Recognition of the toxin RelE by a nanobody

The surface of RelE covered by this nanobody spanned a helix and the loop after it, part of another helix, and the N-terminal tail with its adjoining strand. The target was an addiction module toxin from the Bacteroidota/Chlorobiota group. All structures and binding effects described here were predicted by computation, and none was measured.

Target sequence: MAKRVIWSHQAHINRKEILQYWNERNKSNQYSRKLNELIKNAVIQISIFPKIGIPTDFEDVRCKTLKDYRIFYKEESDTISILSIWDCRKNPDEIKKIL

Starting nanobody: QVQLQESGGGLVQAGGSLRLSCAASGSISDINYGGWYRQAPGKQRELLASIFNNGDTQYADSVKDRFTISRDNAKNTVYLQINSLKPEDTAVYYCNSYAVDDWTDIEEYWGQGTQVTVSS

The two are predicted to dock like this:
Amino acid sequence: MAKRVIWSHQAHINRKEILQYWNERNKSNQYSRKLNELIKNAVIQISIFPKIGIPTDFEDVRCKTLKDYRIFYKEESDTISILSIWDCRKNPDEIKKIL
Amino acid sequence: QVQLQESGGGLVQAGGSLRLSCAASGSISDINYGGWYRQAPGKQRELLASIFNNGDTQYADSVKDRFTISRDNAKNTVYLQINSLKPEDTAVYYCNSYAVDDWTDIEEYWGQGTQVTVSS
Repeated sequence: MAKRVIWSHQAHINRKEILQYWNERNKSNQYSRKLNELIKNAVIQISIFPKIGIPTDFEDVRCKTLKDYRIFYKEESDTISILSIWDCRKNPDEIKKIL
Repeated sequence: QVQLQESGGGLVQAGGSLRLSCAASGSISDINYGGWYRQAPGKQRELLASIFNNGDTQYADSVKDRFTISRDNAKNTVYLQINSLKPEDTAVYYCNSYAVDDWTDIEEYWGQGTQVTVSS
């Protein structure tokens, strides 16, 4: 049974900006729709299998890779918090600013 | 709102096979996930197999050699083929689905269950 999922404000912004980036780059929403479905599927996987992601240096924070992105999340007793969706092509030092 | 209905259960001899069906109806949007679970009396509900709308599948180790999950998107139906059945497979089999709406929570839907009884 899937745990309840909470999206942080940061994660909402990340997802929206990622999808908008592809719409503008491609002048089409075809890829962003596919990517959004993959994001939804990844969140479902995390909610059923919270240990599927790799542990990080941040306490109780795991990440799951999806294409060029990493979904950072934290497992609590009855919830999963989606903390951010990070573009792997960005400077890794910046992840500390949003976690 | 989505409604799920299982079918295809019944009584079968050990070594036999059944094909379970989970048909979705109602206000159907794109459903992200179809899963099959089972529950024997006095036991916790156990995940057996899952399939995502992109075709990815997962199986519990206990059944991965005998059970196959599939989906027919045109019929909004998820199937579980259960082969080489053993008496310990006797349980109520439930299907479920998950859909993610616009970024709030995972919507969860369950069927009523179908009984599978395996005689020795």

Numbering runs sequentially along each chain and follows no antibody scheme. Substituted residues always belong to the nanobody, and the partners they contact belong to RelE. Each mutant was built on and compared with the reference, the best design up to that point.

The first mutant was Tyr33→Phe/Tyr98→Leu. Both tyrosines, in CDR1 and CDR3 respectively, rested on Ile44 and Ile48, and Tyr98 also packed against Ala2 and hydrogen-bonded to its backbone. With these substitutions, affinity was predicted to increase, and the mutant became the reference. Phe33 and Leu98 kept the packing, while the nanobody's Glu108 took over the bond to Ala2 and its Thr104 reached Trp7. Shedding hydroxyl groups beside the isoleucines may have helped, although neither substitution was tested alone.

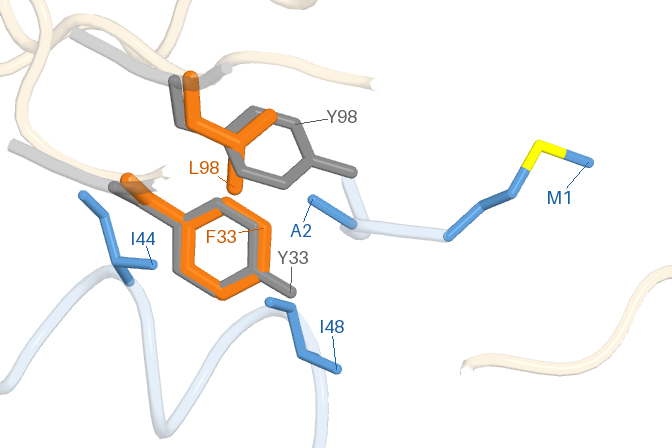
Tyr33→Phe/Tyr98→Leu near the target's Ala2, Ile44 and Ile48, with old side chains gray, new ones orange and target residues blue. Throughout, dashed lines are the polar contacts of just the one model drawn; the discussion ignores those that don't recur across predictions.

Asn32→Asp/Leu98→Ser altered a CDR1 residue that hydrogen-bonded to Glu37 and lay against Ile44, along with the leucine covering Ala2, Ile44 and Ile48. The pair left the nanobody a far weaker predicted binder. No reliable binding mode emerged. Aspartate could have repelled Glu37, and serine could have left the hydrophobic patch poorly covered.

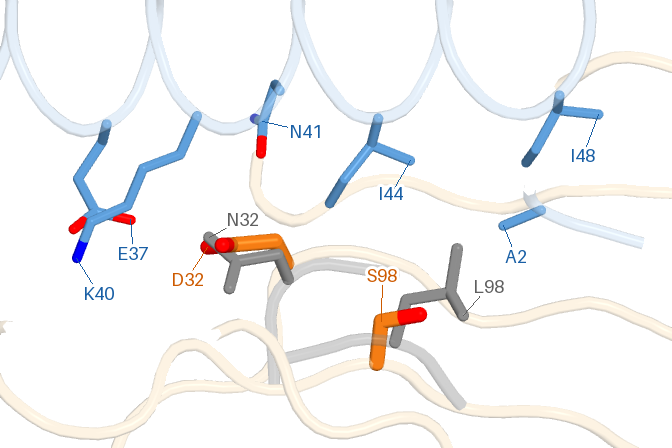
Asn32→Asp/Leu98→Ser laid onto the reference pose, near the target's Ala2, Glu37, Ile44 and Ile48.

Asn32→Tyr/Phe33→Trp/Leu98→Ile changed three residues that all touched Ile44, including the one bonded to Glu37. Versus the reference, this mutant was expected to bind far more weakly. Its placement was uncertain, but two larger rings and a β-branched side chain may have crowded the helix.

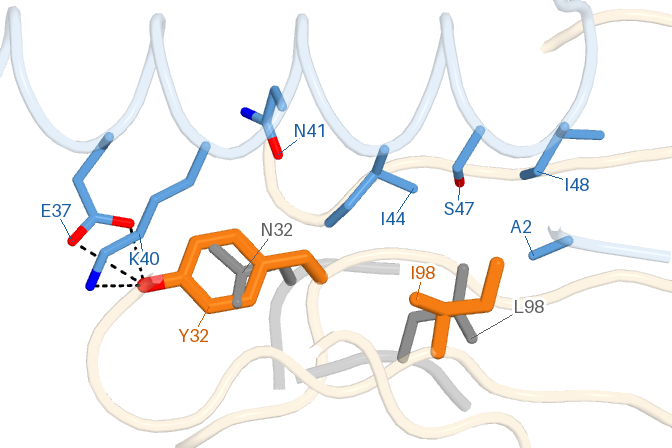
Asn32→Tyr and Leu98→Ile near the target's Glu37, Ile44 and Ile48.

In Asn32→Tyr/Asn54→Ser/Glu108→Leu, the original residues had bonded to Glu37, grazed Asn41 from CDR2, and bonded to the Ala2 backbone from CDR3, respectively. The prediction classed the mutant as strongly affinity-reducing. It could not be positioned with confidence. Leucine cannot make the side-chain bond to Ala2, and tyrosine may again have been too bulky at position 32.

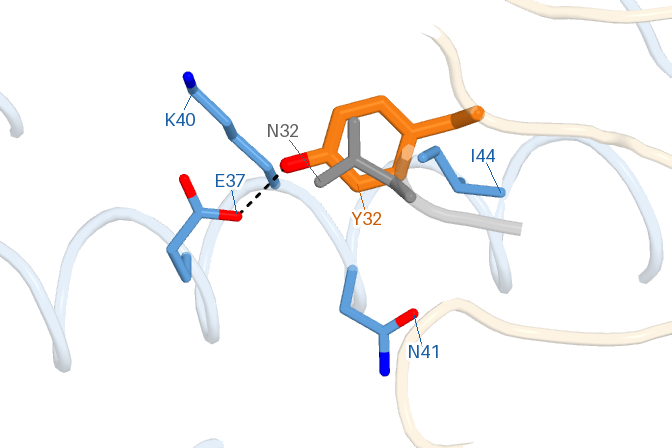
Asn32→Tyr near the target's Glu37, Lys40, Asn41 and Ile44.

Ile106→Ala/Glu108→Val replaced the CDR3 isoleucine that sat against Val5, Val43 and Ile44, and the glutamate bonded to Ala2. For this mutant, computed affinity fell steeply. No dependable complex was obtained, possibly because hydrophobic packing and a backbone hydrogen bond were removed together.

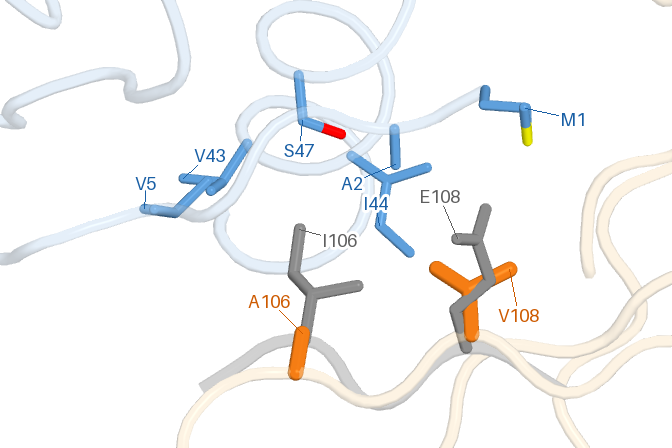
Ile106→Ala/Glu108→Val laid onto the reference pose, near the target's Ala2, Val5, Val43 and Ile44.

Gln58→Met/Ile106→Met combined a CDR2 position that only brushed Phe49 with the same well-packed isoleucine. With both methionines present, affinity was predicted to decrease. Met58 settled against Phe49, but Met106 merely skimmed Val5, Ile44 and Ser47. The compact, branched isoleucine probably fitted the space between strand and helix better than a flexible chain.

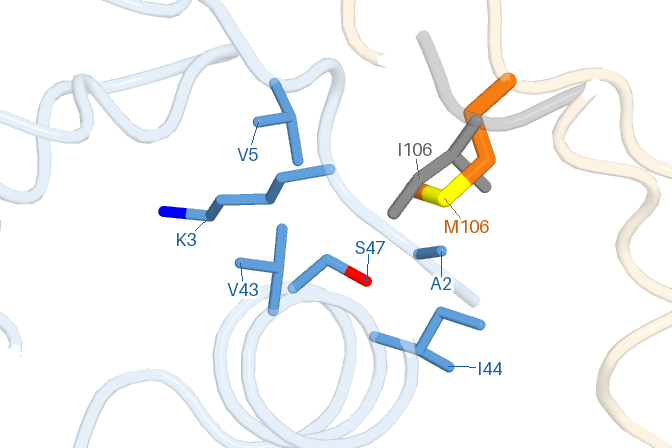
Ile106→Met near the target's Val5, Val43, Ile44 and Ser47.

Asn53→Asp concerned a CDR2 amide that hydrogen-bonded to Glu37 and Asn41. The substitution left the nanobody a weaker binder in the model. Asp53 retained the bond to Asn41 but brought a negative charge close to Glu37. Since the two side chains are nearly identical in shape, the likely cause was the exchange of a hydrogen-bond donor for a repelling carboxylate.

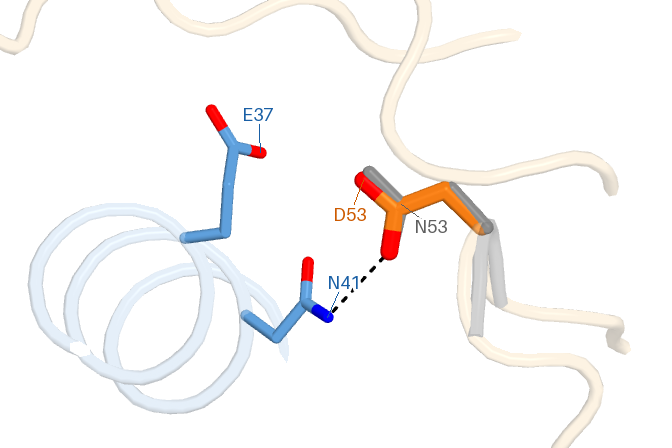
Asn53→Asp beside the target's Glu37 and Asn41.

Gln58→Met/Leu98→Phe/Ile106→Leu paired the marginal Phe49 contact with changes to two aliphatic residues flanking Ile44. Versus the reference, the mutant was predicted to be much the weaker binder. No trustworthy arrangement was found. All three new residues were hydrophobic, which suggested that shape mattered as well as nonpolar character, though the responsible substitution could not be identified.

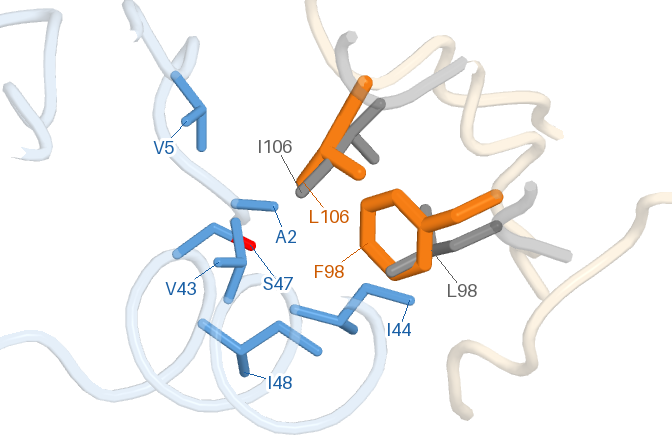
Leu98→Phe and Ile106→Leu near the target's Ala2, Val5, Val43, Ile44 and Ile48.

Phe52→Asn/Gln58→Tyr/Asp105→Phe replaced a CDR2 ring lying across Asn41, Ile44 and Gln45, plus residues in light contact with Phe49 and Val5. The computed classification was strongly affinity-reducing. The binding geometry was unresolved. Loss of the broad Phe52 contact was a plausible cause, but the two introduced rings might also have interfered.

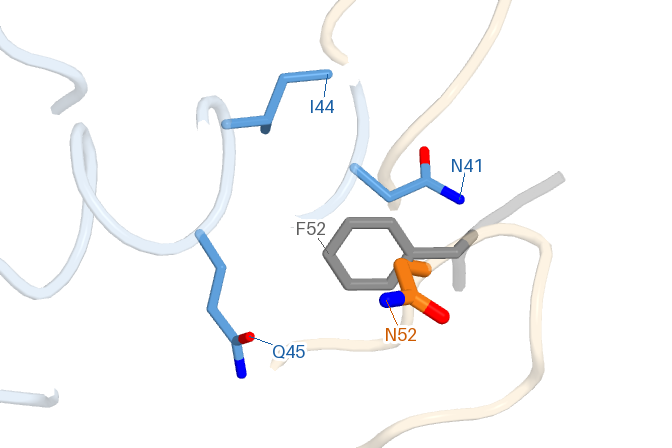
Phe52→Asn near the target's Asn41, Ile44 and Gln45.

Asn53→Met/Asn54→Ser removed the amide bonded to Glu37 and Asn41 and its neighbor, which had only a glancing contact with Asn41. For this mutant, predicted affinity fell. Met53 made just faint contact with its former partners, Ser54 stayed peripheral, and the nanobody's Gln58 gained packing on Phe49. Methionine's inability to reproduce the hydrogen bonds was the likeliest explanation.

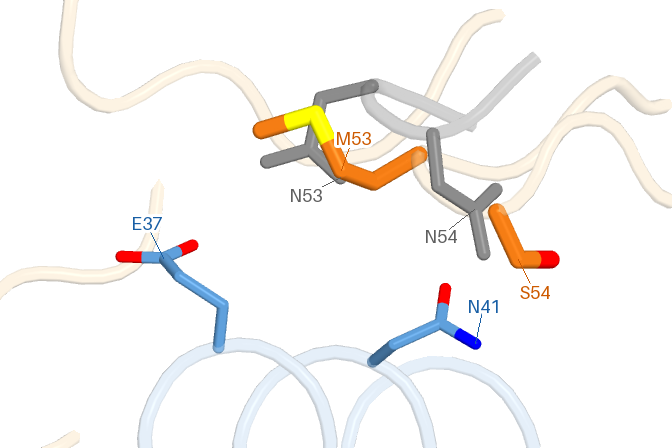
Asn53→Met/Asn54→Ser beside the target's Glu37 and Asn41.

Thr104→Met lengthened a CDR3 residue that hydrogen-bonded to Trp7 and packed against Trp7 and Arg15. With this substitution, affinity was predicted to increase greatly, and the mutant became the reference. Met104 kept both packing partners and extended to His12 and Lys40. Its long, flexible side chain probably filled a space that threonine could not span, lined by aromatic rings and the aliphatic stems of arginine and lysine.

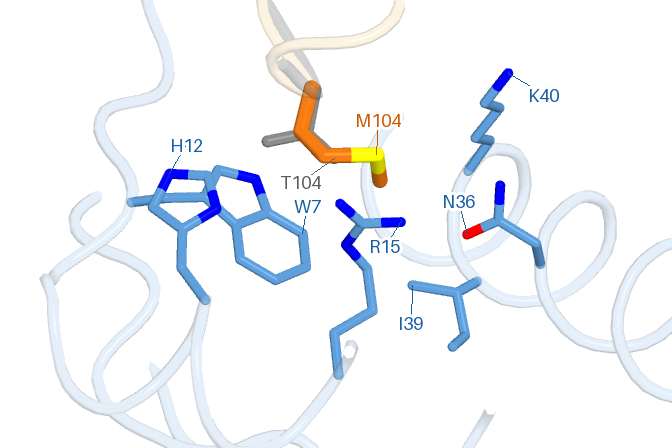
Thr104→Met among the target's Trp7, His12, Arg15 and Lys40.

Asn53→Gly deleted the side chain bonded to Glu37 and Asn41. It left the nanobody a weaker predicted binder. Gly53 scarcely reached Asn41, and elsewhere the nanobody's Phe52 lost its packing on Asn41 and its Ile106 that on Val43. Together with the aspartate and methionine results, this suggested that the neutral amide was valuable for engaging both polar partners.

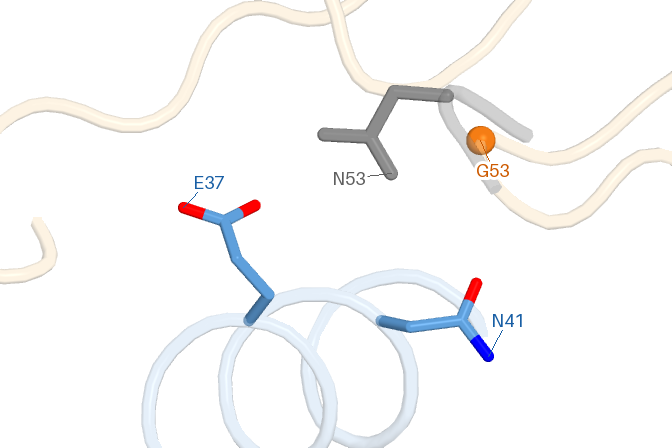
Asn53→Gly beside the target's Glu37 and Asn41.

Leu98→Trp placed an indole where leucine had packed against Ala2, Ile44 and Ile48. Versus the reference, the mutant was modelled as a far weaker binder. It had no well-defined position on RelE. The starting design had accommodated tyrosine here, so a ring as such was not excluded, but the wider indole probably exceeded the available room.

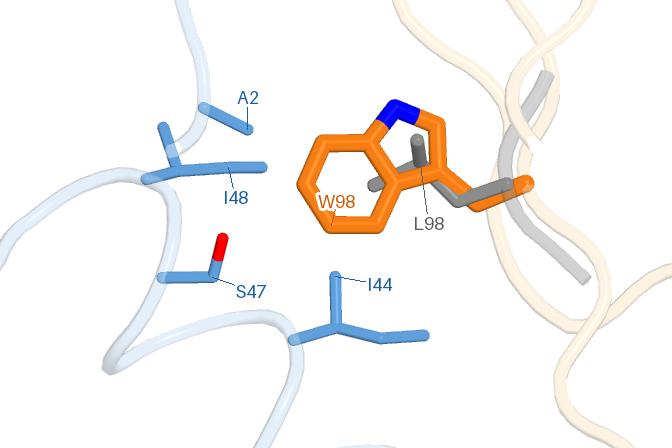
Leu98→Trp near the target's Ala2, Ile44, Ser47 and Ile48.

Ala99→Val/Trp103→Gly/Glu107→Asn lay wholly in CDR3. Ala99 and Glu107 had no persistent partners, and Trp103, although extensively packed in the starting design, only brushed His12 in the reference. The mutant was classed as affinity-enhancing by prediction and became the reference. The new residues added no contacts, and the nanobody's Leu98 lost its packing on Ile48, so the contacts did not explain the gain. An effect on loop conformation was possible.

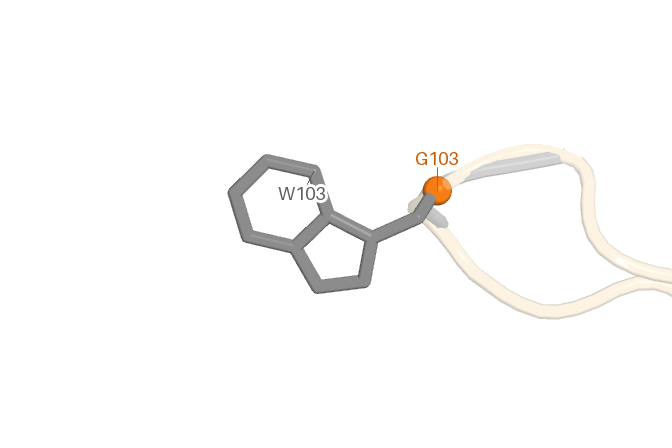
Trp103→Gly, with no target residue close enough to be drawn.

Asn54→Ala/Val100→Ile changed the residue grazing Asn41 and a CDR3 valine packed against Lys40 and Ile44. For this mutant, expected affinity fell sharply. Ala54 had no lasting contact, while Ile100 added Val43, and the nanobody's Gln58 and Leu98 gained packing on Phe49 and Ile48. However, its Asn32 and Asn53 both lost their bonds to Glu37, and its Phe52 left Asn41. Either substitution may have shifted the nanobody, trading polar anchors for packing that did not compensate.

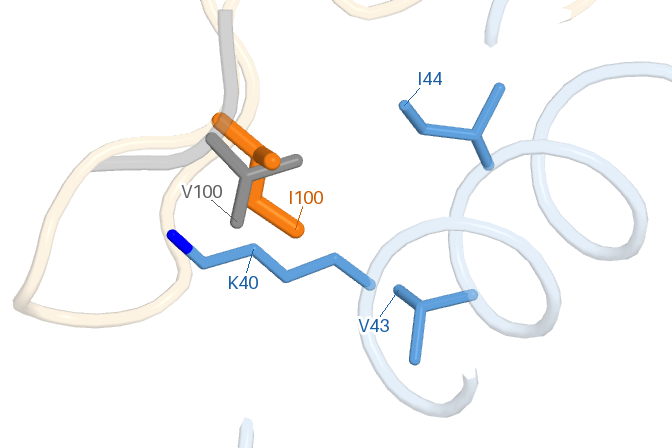
Val100→Ile near the target's Lys40, Val43 and Ile44.

Phe52→Tyr added a hydroxyl to the ring lying on Asn41, Ile44 and Gln45. With this substitution, affinity was predicted to decrease greatly. No credible bound structure resulted. The hydroxyl may have lacked room or a hydrogen-bonding partner against the helix.

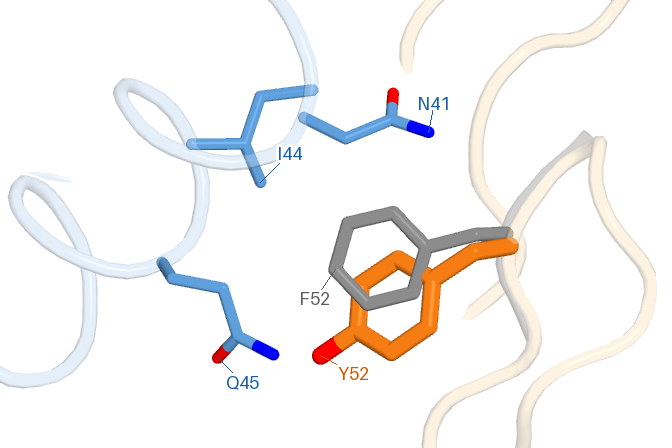
Phe52→Tyr laid onto the reference pose, near the target's Asn41, Ile44 and Gln45.

The best design overall carried Tyr33→Phe/Tyr98→Leu/Ala99→Val/Trp103→Gly/Thr104→Met/Glu107→Asn. It had a confidently modelled interface and was predicted to bind far better than the starting nanobody.

Final nanobody: QVQLQESGGGLVQAGGSLRLSCAASGSISDINFGGWYRQAPGKQRELLASIFNNGDTQYADSVKDRFTISRDNAKNTVYLQINSLKPEDTAVYYCNSLVVDDGMDINEYWGQGTQVTVSS

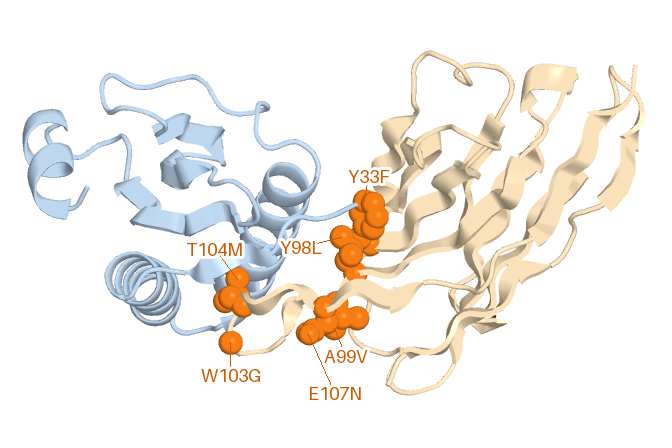
The whole final complex, with the target pale blue, the nanobody pale orange and side chains that differ from the start shown as orange spheres.

The predictions favored a close-fitting hydrophobic collar around the target's Ile44, formed by the nanobody's Phe33, Phe52, Leu98, Val100 and Ile106. They also favored a long, flexible, nonpolar side chain at position 104, where methionine reached Trp7, His12, Arg15 and Lys40 and gave the clearest gain from a single substitution. The polar edge was best served by neutral amides, with the nanobody's Asn32 bonding to Glu37 and its Asn53 to both Glu37 and Asn41. Its Glu108 held the Ala2 backbone, although positions 32 and 108 were never varied alone.

The predictions disfavored negative charge beside the target's Glu37, loss of the amide at nanobody position 53, a ring hydroxyl at 52 and an indole at 98. Mutants that reshaped positions 100 or 106 also fared worse, always in combination with other changes. Additional packing was not favored when it came with the loss of the hydrogen bonds to Glu37.